Q: What surface does the binder cover? The target is a secretion system C-terminal sorting domain-containing protein from Bacteroidota.

Target sequence: MVRISIFDLENDLLEQGLSSDHSDNSMLEIYPNPTSSSIRIKNLFSTFEQSAFILYDMTGRVVMKHQIPNGIFTFELDLGMLANGVYQLQIRTANTLQTRKIILEH

Starting minibinder: EEEEEIEETVYPLPGGGIAIIVDYKNIYKDPNAPPPPYPPPPDPNYTVIRTRYERKDGTYYYVDTYYRNPQ

Computed backbone of the complex, before any changes:
Amino acid sequence: MVRISIFDLENDLLEQGLSSDHSDNSMLEIYPNPTSSSIRIKNLFSTFEQSAFILYDMTGRVVMKHQIPNGIFTFELDLGMLANGVYQLQIRTANTLQTRKIILEH
Amino acid sequence: EEEEEIEETVYPLPGGGIAIIVDYKNIYKDPNAPPPPYPPPPDPNYTVIRTRYERKDGTYYYVDTYYRNPQ
């Protein structure tokens, strides 16, 4: 099963013009931050639907990205093998785009 | 009851280089089971990030993402 996602082509059509970049803390909790290894992303009031995330390093390189399966309300990223530093976690939903700075210190 | 799926994606990175992402999916129903061992990476230059997706019914699964650092 192959699913190919070119992250700028589809993103340009869905979210570029609707939302700027600040997180909506009323819907998502992301903790701990700073973290020593793992972060947890929790959708406080609903499940993720038609959602995805992208993790960038401090040079702007994509570290990873996934489509979030429908029906997920919490996911956890284990960043323990990454170098210390600042990362950007971008979370796209059907109507929003949120970017959060993640500080990794271990 | 475990399912293992492998997906591989290759795409250019915005800062240069090529990302190769290999995802392994293992579905678990026991919320207290210890996490599985990591699958072997494609080669030593890969870094792994484990994602744990949790559903409201108490089921969850892991996706282990290996990506290759650019040169």
């Amino acid at each position: 099963m192959v699913r190919i996602s070119i992250f700028d082509l589809e993103n340009d059509l869905l979210e570029q013009g609707l939302s700027s970049d600040h997180s909506d803390n009323s819907m998502l909790e992301i903790y701990p931050n700073p973290t020593s290894s793992s972060i947890r992303i929790k959708n406080l009031f609903s499940t993720f639907e038609q959602s995805a995330f992208i993790l960038y390093d401090m040079t702007g390189r994509v570290v990873m990205k996934h489509q979030i399966p429908n029906g997920i309300f919490t996911f956890e990223l284990d960043l323990g093998m990454l170098a210390n530093g600042v990362y950007q976690l971008q979370i796209r939903t059907a109507n929003t785009l949120q970017t959060r700075k993640i500080i990794l210190e271990h | 009851e475990e399912e293992e799926e492998i997906e591989e994606t290759v795409y250019p990175l915005p800062g240069g280089g090529i990302a190769i992402i290999v995802d392994y999916k293992n579905i678990y129903k026991d919320p207290n089971a210890p996490p599985p061992p990591y699958p072997p990476p494609p080669d030593p230059n890969y870094t792994v990030i484990r994602t744990r997706y949790e559903r409201k019914d108490g089921t969850y699964y892991y996706v282990d993402t290996y990506y290759r650092n650019p040169q």

A: It covers the target's strands and loops from Arg61 to Leu82, a mix of hydrophobic and polar side chains, and reaches Arg40. The binder's third strand pairs with the target strand running through Thr74, Glu76 and Asp78. Every structure and outcome here is computed, so all that is said about binding is prediction rather than measurement.

Q: With the starting design as the current lead, how does I49M+R50Q+Y53N do?

A: It ranks far lower, and the binder has no reliable placement. In the current lead, Ile49 rests against the target's Met64, Leu79 and Leu82, and Arg50 makes a backbone hydrogen bond to the target's Asp78. The binder's Tyr53 hydrogen-bonds to the target's His66 and lies against Ile68, Pro69, Ile72 and Phe75. Asparagine probably cannot fill that space, but the blame cannot be apportioned.

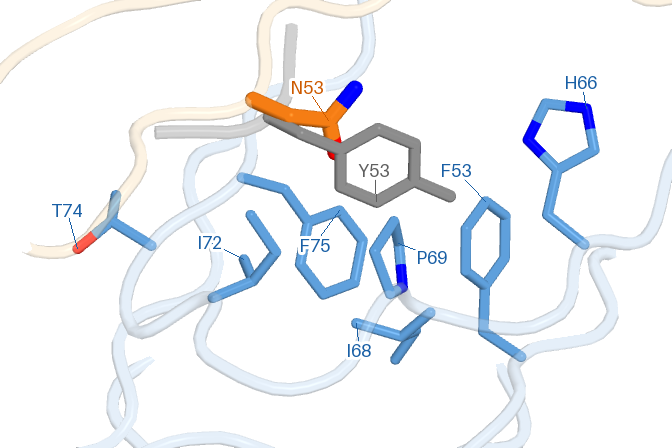
Y53N is overlaid on the earlier pose near the target's His66, Ile68 and Phe75, with the old side chain gray, the new one orange and target residues blue. In every panel, a dashed line is a polar contact in that particular model; the text goes by what most predictions agree on, which may be fewer bonds.

Q: What about R50M alone?

A: This ranks worse. Met50 keeps the backbone bond to the target's Asp78 and adds side-chain contact with it, while the binder's Arg52 gains a salt bridge to the target's Glu76. Those gains do not explain the drop. Possibly a positive charge is useful near the acidic Asp78.

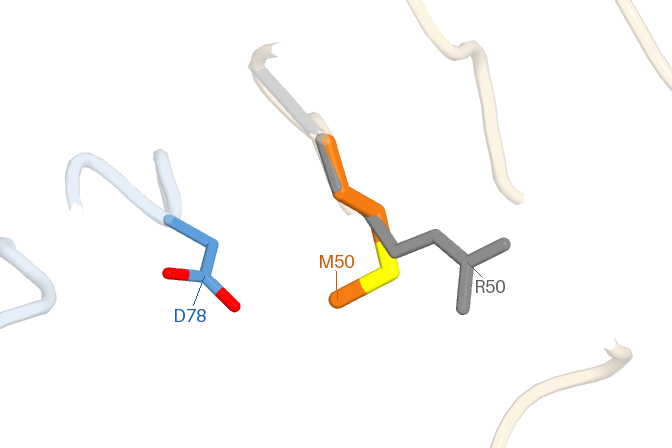
R50M is shown beside the target's Asp78.

Q: And G15S+R50D+R52K?

A: The variant is far inferior by the score, and its position on the target is uncertain. The binder's loop residue Gly15 only grazes the target's Arg61, whereas Arg50 and Arg52 pair through their backbones with the target's Asp78 and Glu76. Lysine preserves a charge and aspartate reverses one, so repulsion from Asp78 is a plausible, unisolated cause.

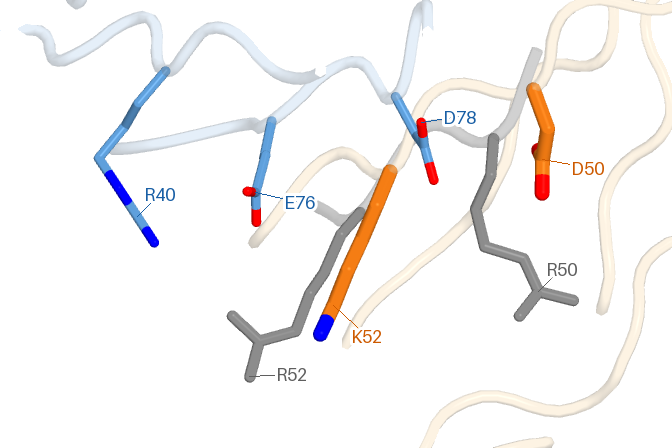
R52K and R50D are overlaid on the earlier pose with the target's Arg40, Glu76 and Asp78.

Q: How does D23I+I49E fare?

A: It ranks far worse, with no dependable model of the complex. The binder's Asp23, in its second strand, has no consistent target contact. Glutamate at 49 would put a charge against the target's Met64, Leu79 and Leu82, which is likely costly, though D23I may contribute.

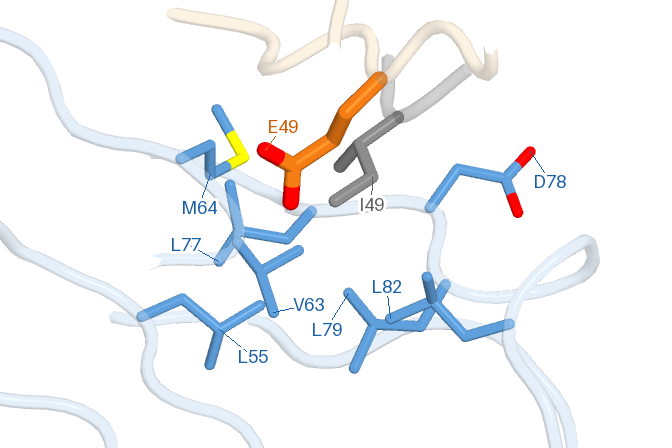
I49E is overlaid on the earlier pose near the target's Met64, Leu79 and Leu82.

Q: What happens with Y38H+R52N+T65N?

A: The design ranks far lower and finds no settled arrangement. In the current lead, loop residue Tyr38 hydrogen-bonds to the target's Asp78, Arg52 pairs with its Glu76, and Thr65, in the fourth strand, touches its Met64. Asparagine generally suits strands poorly, so two of them might unsettle the binder's sheet.

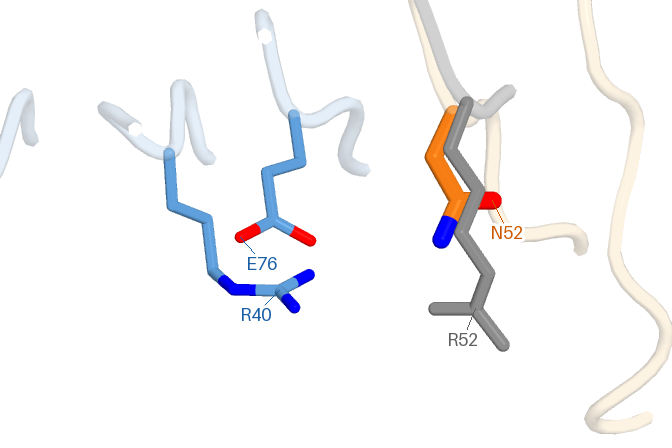
R52N is shown with the target's Arg40 and Glu76.

Q: What does Y53F+E54K+R55E bring?

A: A far worse rank, and an unresolved binding mode. Phenylalanine lacks the hydroxyl that Tyr53 offers the target's His66. The binder's Glu54 forms a salt bridge with the target's Arg40, which lysine would be expected to repel. The binder's Arg55 merely brushes the target's Gly71 to Phe73, so the first two changes are the likelier causes.

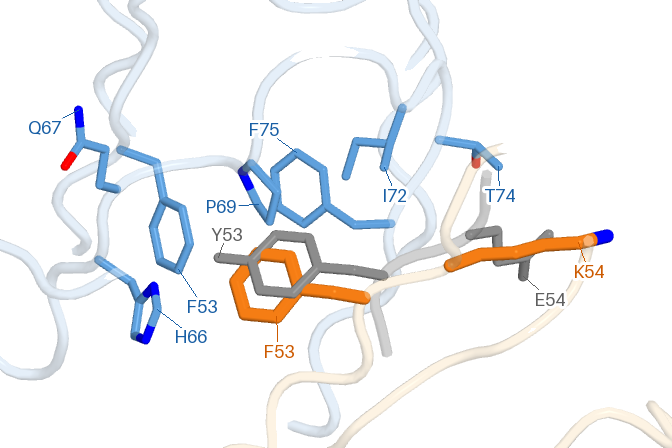
Y53F and E54K are shown near the target's His66, Ile72, Thr74 and Phe75.

Q: How about E1G+T47I+Y61K?

A: This ranks better, and all three changes pass into the current lead. The binder's Thr47, in the third strand, touches the target's Met81, and the more hydrophobic isoleucine reaches Leu82 as well. Lys61 gives up the tyrosine's contact with the target's Pro69, and position 1 stays free of lasting contacts. The extra nonpolar contact could explain the gain, but this trial does not separate the changes.

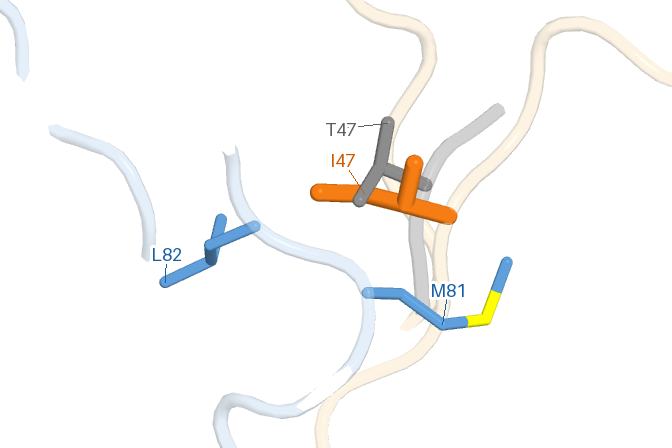
T47I is shown with the target's Met81 and Leu82.

Q: What does R50D do by itself?

A: It ranks far lower, and the binder cannot be placed with confidence. The arginine's bond to the target's Asp78 uses the backbone, yet the side chain evidently matters. Neutral methionine costs something and negative aspartate costs much more, which fits a preference for positive charge here. Aspartate's poor fit in strands may add to that.

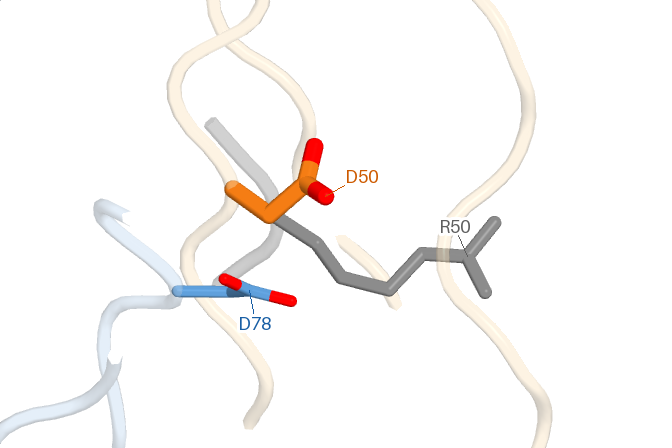
R50D is overlaid on the earlier pose beside the target's Asp78.

Q: And I49V+K56I?

A: By the score, the pair is far inferior. The shorter Val49 still meets the target's Met64 but no longer its Leu82. In the binder's loop, Ile56 keeps the lysine's contact with the target's Phe73 and adds one with the target's Thr47. Lost reach at 49 may be responsible, though removing the lysine's charge could matter too.

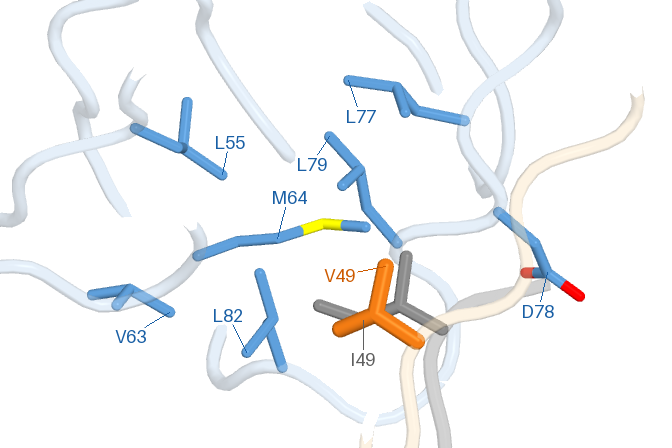
I49V is shown near the target's Met64, Leu77 and Leu82.

Q: How does R52F compare?

A: It ranks far worse. Phe52 keeps the backbone bond to the target's Glu76, lies against that residue and removes a positive charge from beside the target's Arg40. The binder's Tyr38 also regains a hydrogen bond to the target's Asp78. These contacts leave the loss unexplained, although arginine may simply suit the acidic Glu76 better.

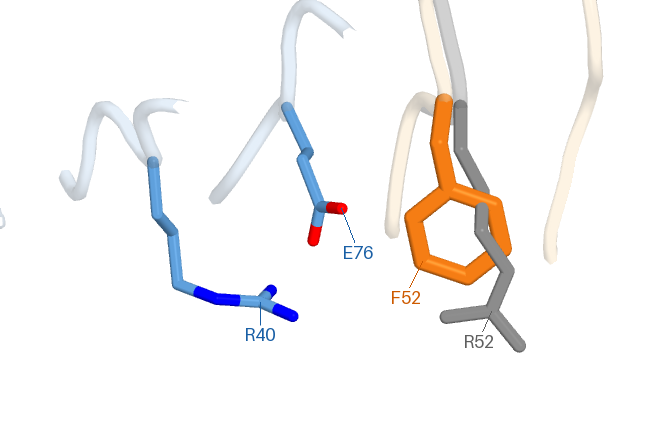
R52F is shown with the target's Arg40 and Glu76.

Q: What comes of P14M+I21R+E54K?

A: That combination ranks far lower, with no trustworthy docked structure. In the current lead, loop residue Pro14 touches the target's Val62, and Ile21, in the second strand, touches its His66. Lysine at 54 again faces the target's Arg40 with a like charge, a reasonable suspect that the other changes keep us from confirming.

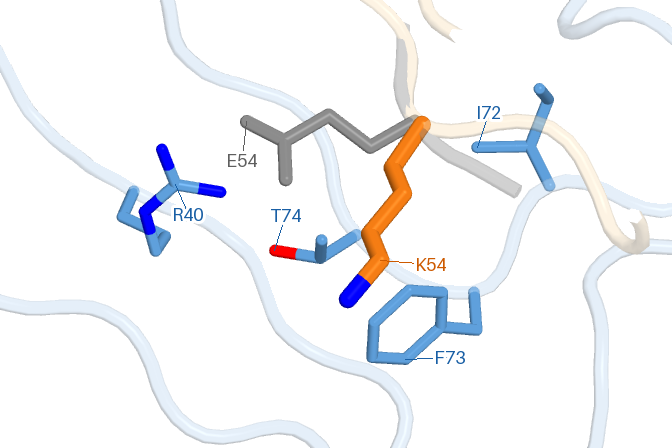
E54K is overlaid on the earlier pose near the target's Arg40, Phe73 and Thr74.

Q: What about I21D+T51I?

A: It is superior by the score, so the current lead takes both changes. The binder's Thr51, midway along the third strand, touches the target's Phe75 and Leu77. Isoleucine keeps these and also meets the target's Phe53, Met64 and His66, apparently filling a largely hydrophobic hollow. Meanwhile, the binder's Asp21 only skims His66, and its Tyr67 loses contact with the target's Leu82. Ile51 is the likelier source of the gain, though it is not tested alone.

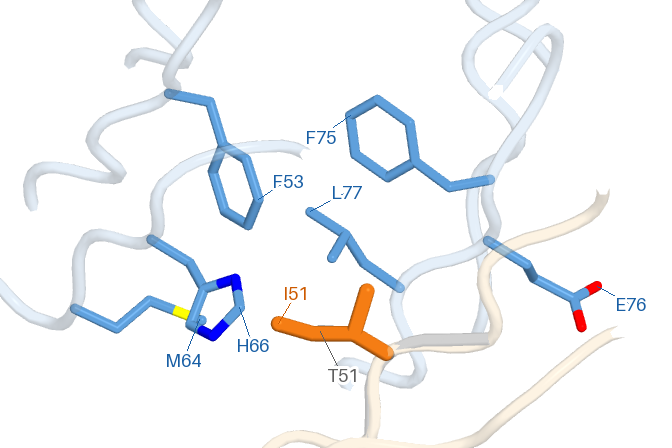
T51I is shown among the target's Phe53, Met64, His66, Phe75 and Leu77.

Q: How does N69P fare?

A: This ranks higher and joins the current lead. Neither residue makes a lasting target contact from this loop near the binder's C-terminus, so contacts offer no explanation. Proline might stiffen the segment beside the binder's Pro70, which touches the target's Arg61.

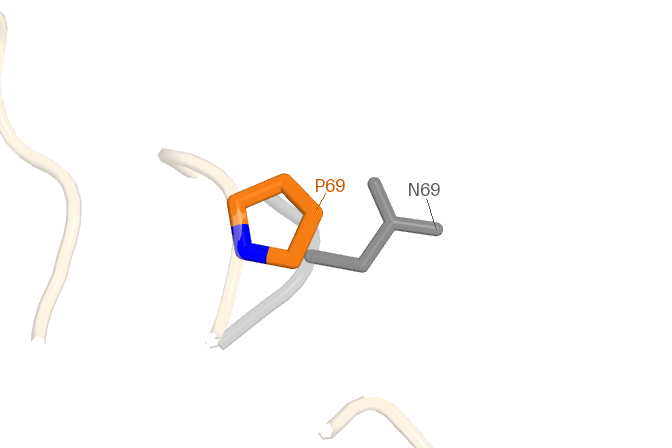
N69P is shown with no target residue close enough to be drawn.

Q: And Y11F+Y53F?

A: The result ranks far worse. Both binder rings keep their nonpolar contacts, but their hydroxyls are gone. Position 11, in the first strand, loses its hydrogen bond to the backbone of the target's Lys65, and position 53 loses its bond to the target's His66. At least one of these bonds therefore seems important.

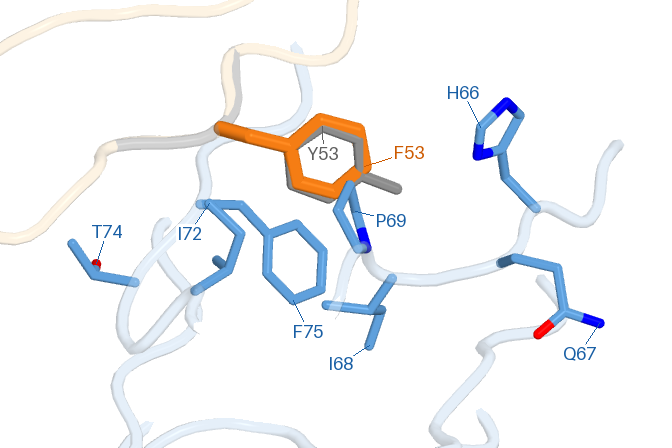
Y53F is shown near the target's His66, Ile68, Pro69 and Phe75.

Q: What happens with I51L+E54K?

A: It proves far inferior by the score, and the predicted placement is unreliable. Leucine branches differently from isoleucine and may fit less well between the target's Met64, Phe75 and Leu77. Lysine would again break the salt bridge with the target's Arg40. Each variant with E54K so far ranks far lower, but always alongside other changes.

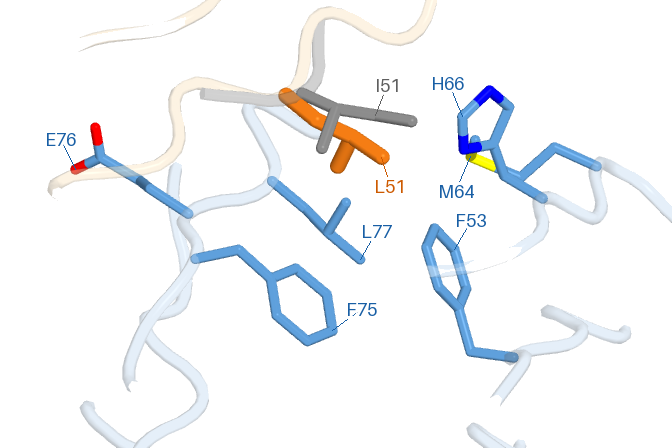
I51L is overlaid on the earlier pose among the target's Phe53, Met64, Phe75 and Leu77.

Q: What does the reversal I47T do?

A: It ranks lower. Ile47 sits against the target's Met81 and Leu82, while threonine hardly reaches either. This isolates position 47 and supports the inference that a larger hydrophobic side chain there helped in the earlier triple change.

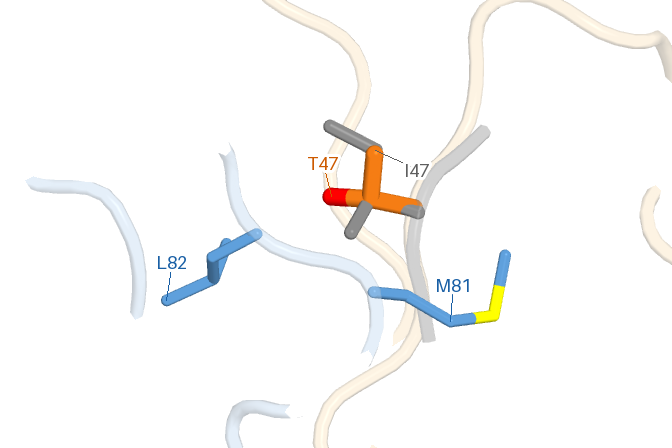
I47T is shown with the target's Met81 and Leu82.

Q: How about L13M+R50E+Y53V?

A: These rank far worse, leaving the binder without a well-defined position. In the current lead, Leu13 of the first strand touches the target's Val62 and Lys65. Glutamate at 50 would bring negative charge near the target's Asp78, and valine at 53 lacks both the ring and the hydroxyl that meet its His66. Either could hurt, and L13M cannot be cleared.

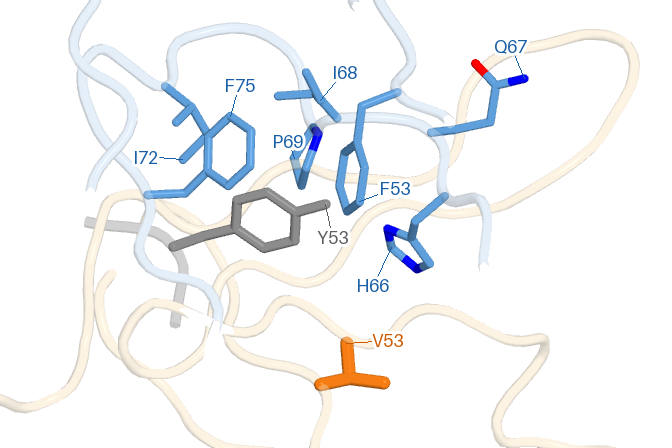
Y53V is overlaid on the earlier pose near the target's His66, Ile68, Ile72 and Phe75.

Q: And P14G+Y46R+Y53F?

A: This variant ranks far lower. Gly14 retains little of the proline's contact with the target's Val62, and loop residue Arg46 loses the tyrosine's faint touch on its Met81. The binder's Phe53 keeps the ring contacts but again lacks the hydrogen bond to the target's His66. That recurring loss points to the hydroxyl, though a more flexible loop at 14 could also contribute.

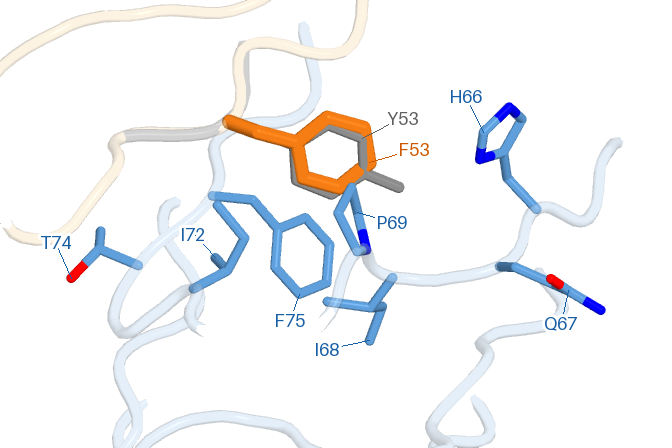
Y53F is shown with the target's His66, Pro69, Ile72 and Phe75.

Q: Which design is best overall?

A: The one carrying E1G+I21D+T47I+T51I+Y61K+N69P. It ranks far better than the start, and its interface is predicted with confidence.

Final sequence: GEEEEIEETVYPLPGGGIAIDVDYKNIYKDPNAPPPPYPPPPDPNYIVIRIRYERKDGTYKYVDTYYRPPQ

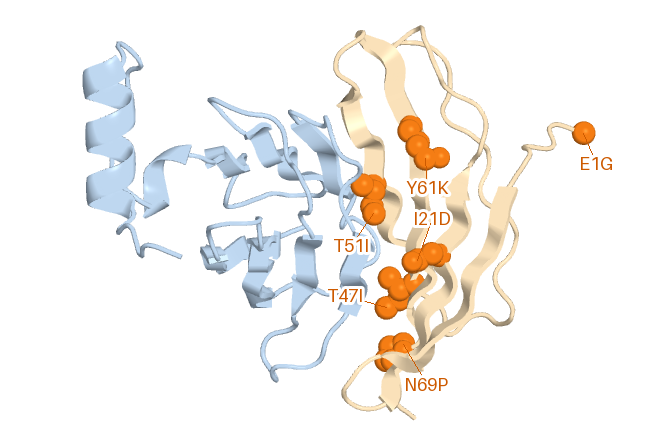
The final complex is shown with the target pale blue, the binder pale orange and the side chains that differ from the start as orange spheres.

Q: What does this target want from a binder?

A: The predictions favor a binder whose third strand pairs with the target's Thr74 to Asp78 and presents hydrophobic side chains along one face. That means isoleucine at 47 for the target's Met81 and Leu82, at 49 for Met64 and Leu82, and at 51 for the hollow around Phe75 and Leu77. Tyrosine follows at 53, offering a ring to the target's Ile68, Pro69, Ile72 and Phe75 and a hydroxyl to His66.

On the other face, they favor complementary charges: arginine at 50 near the target's Asp78, arginine at 52, which forms a salt bridge with Glu76 in the final model, and glutamate at 54 for Arg40. The binder's Tyr11, Leu13 and Pro14 cover the target's Lys65 and Val62, and proline is preferred at binder position 69 without direct contact.

Single changes argue against threonine at 47, methionine or especially aspartate at 50, and phenylalanine at 52. On the less certain evidence of combined changes, the predictions also disfavor shortening or charging position 49, placing lysine at 54 and removing the tyrosine hydroxyls at 11 and 53.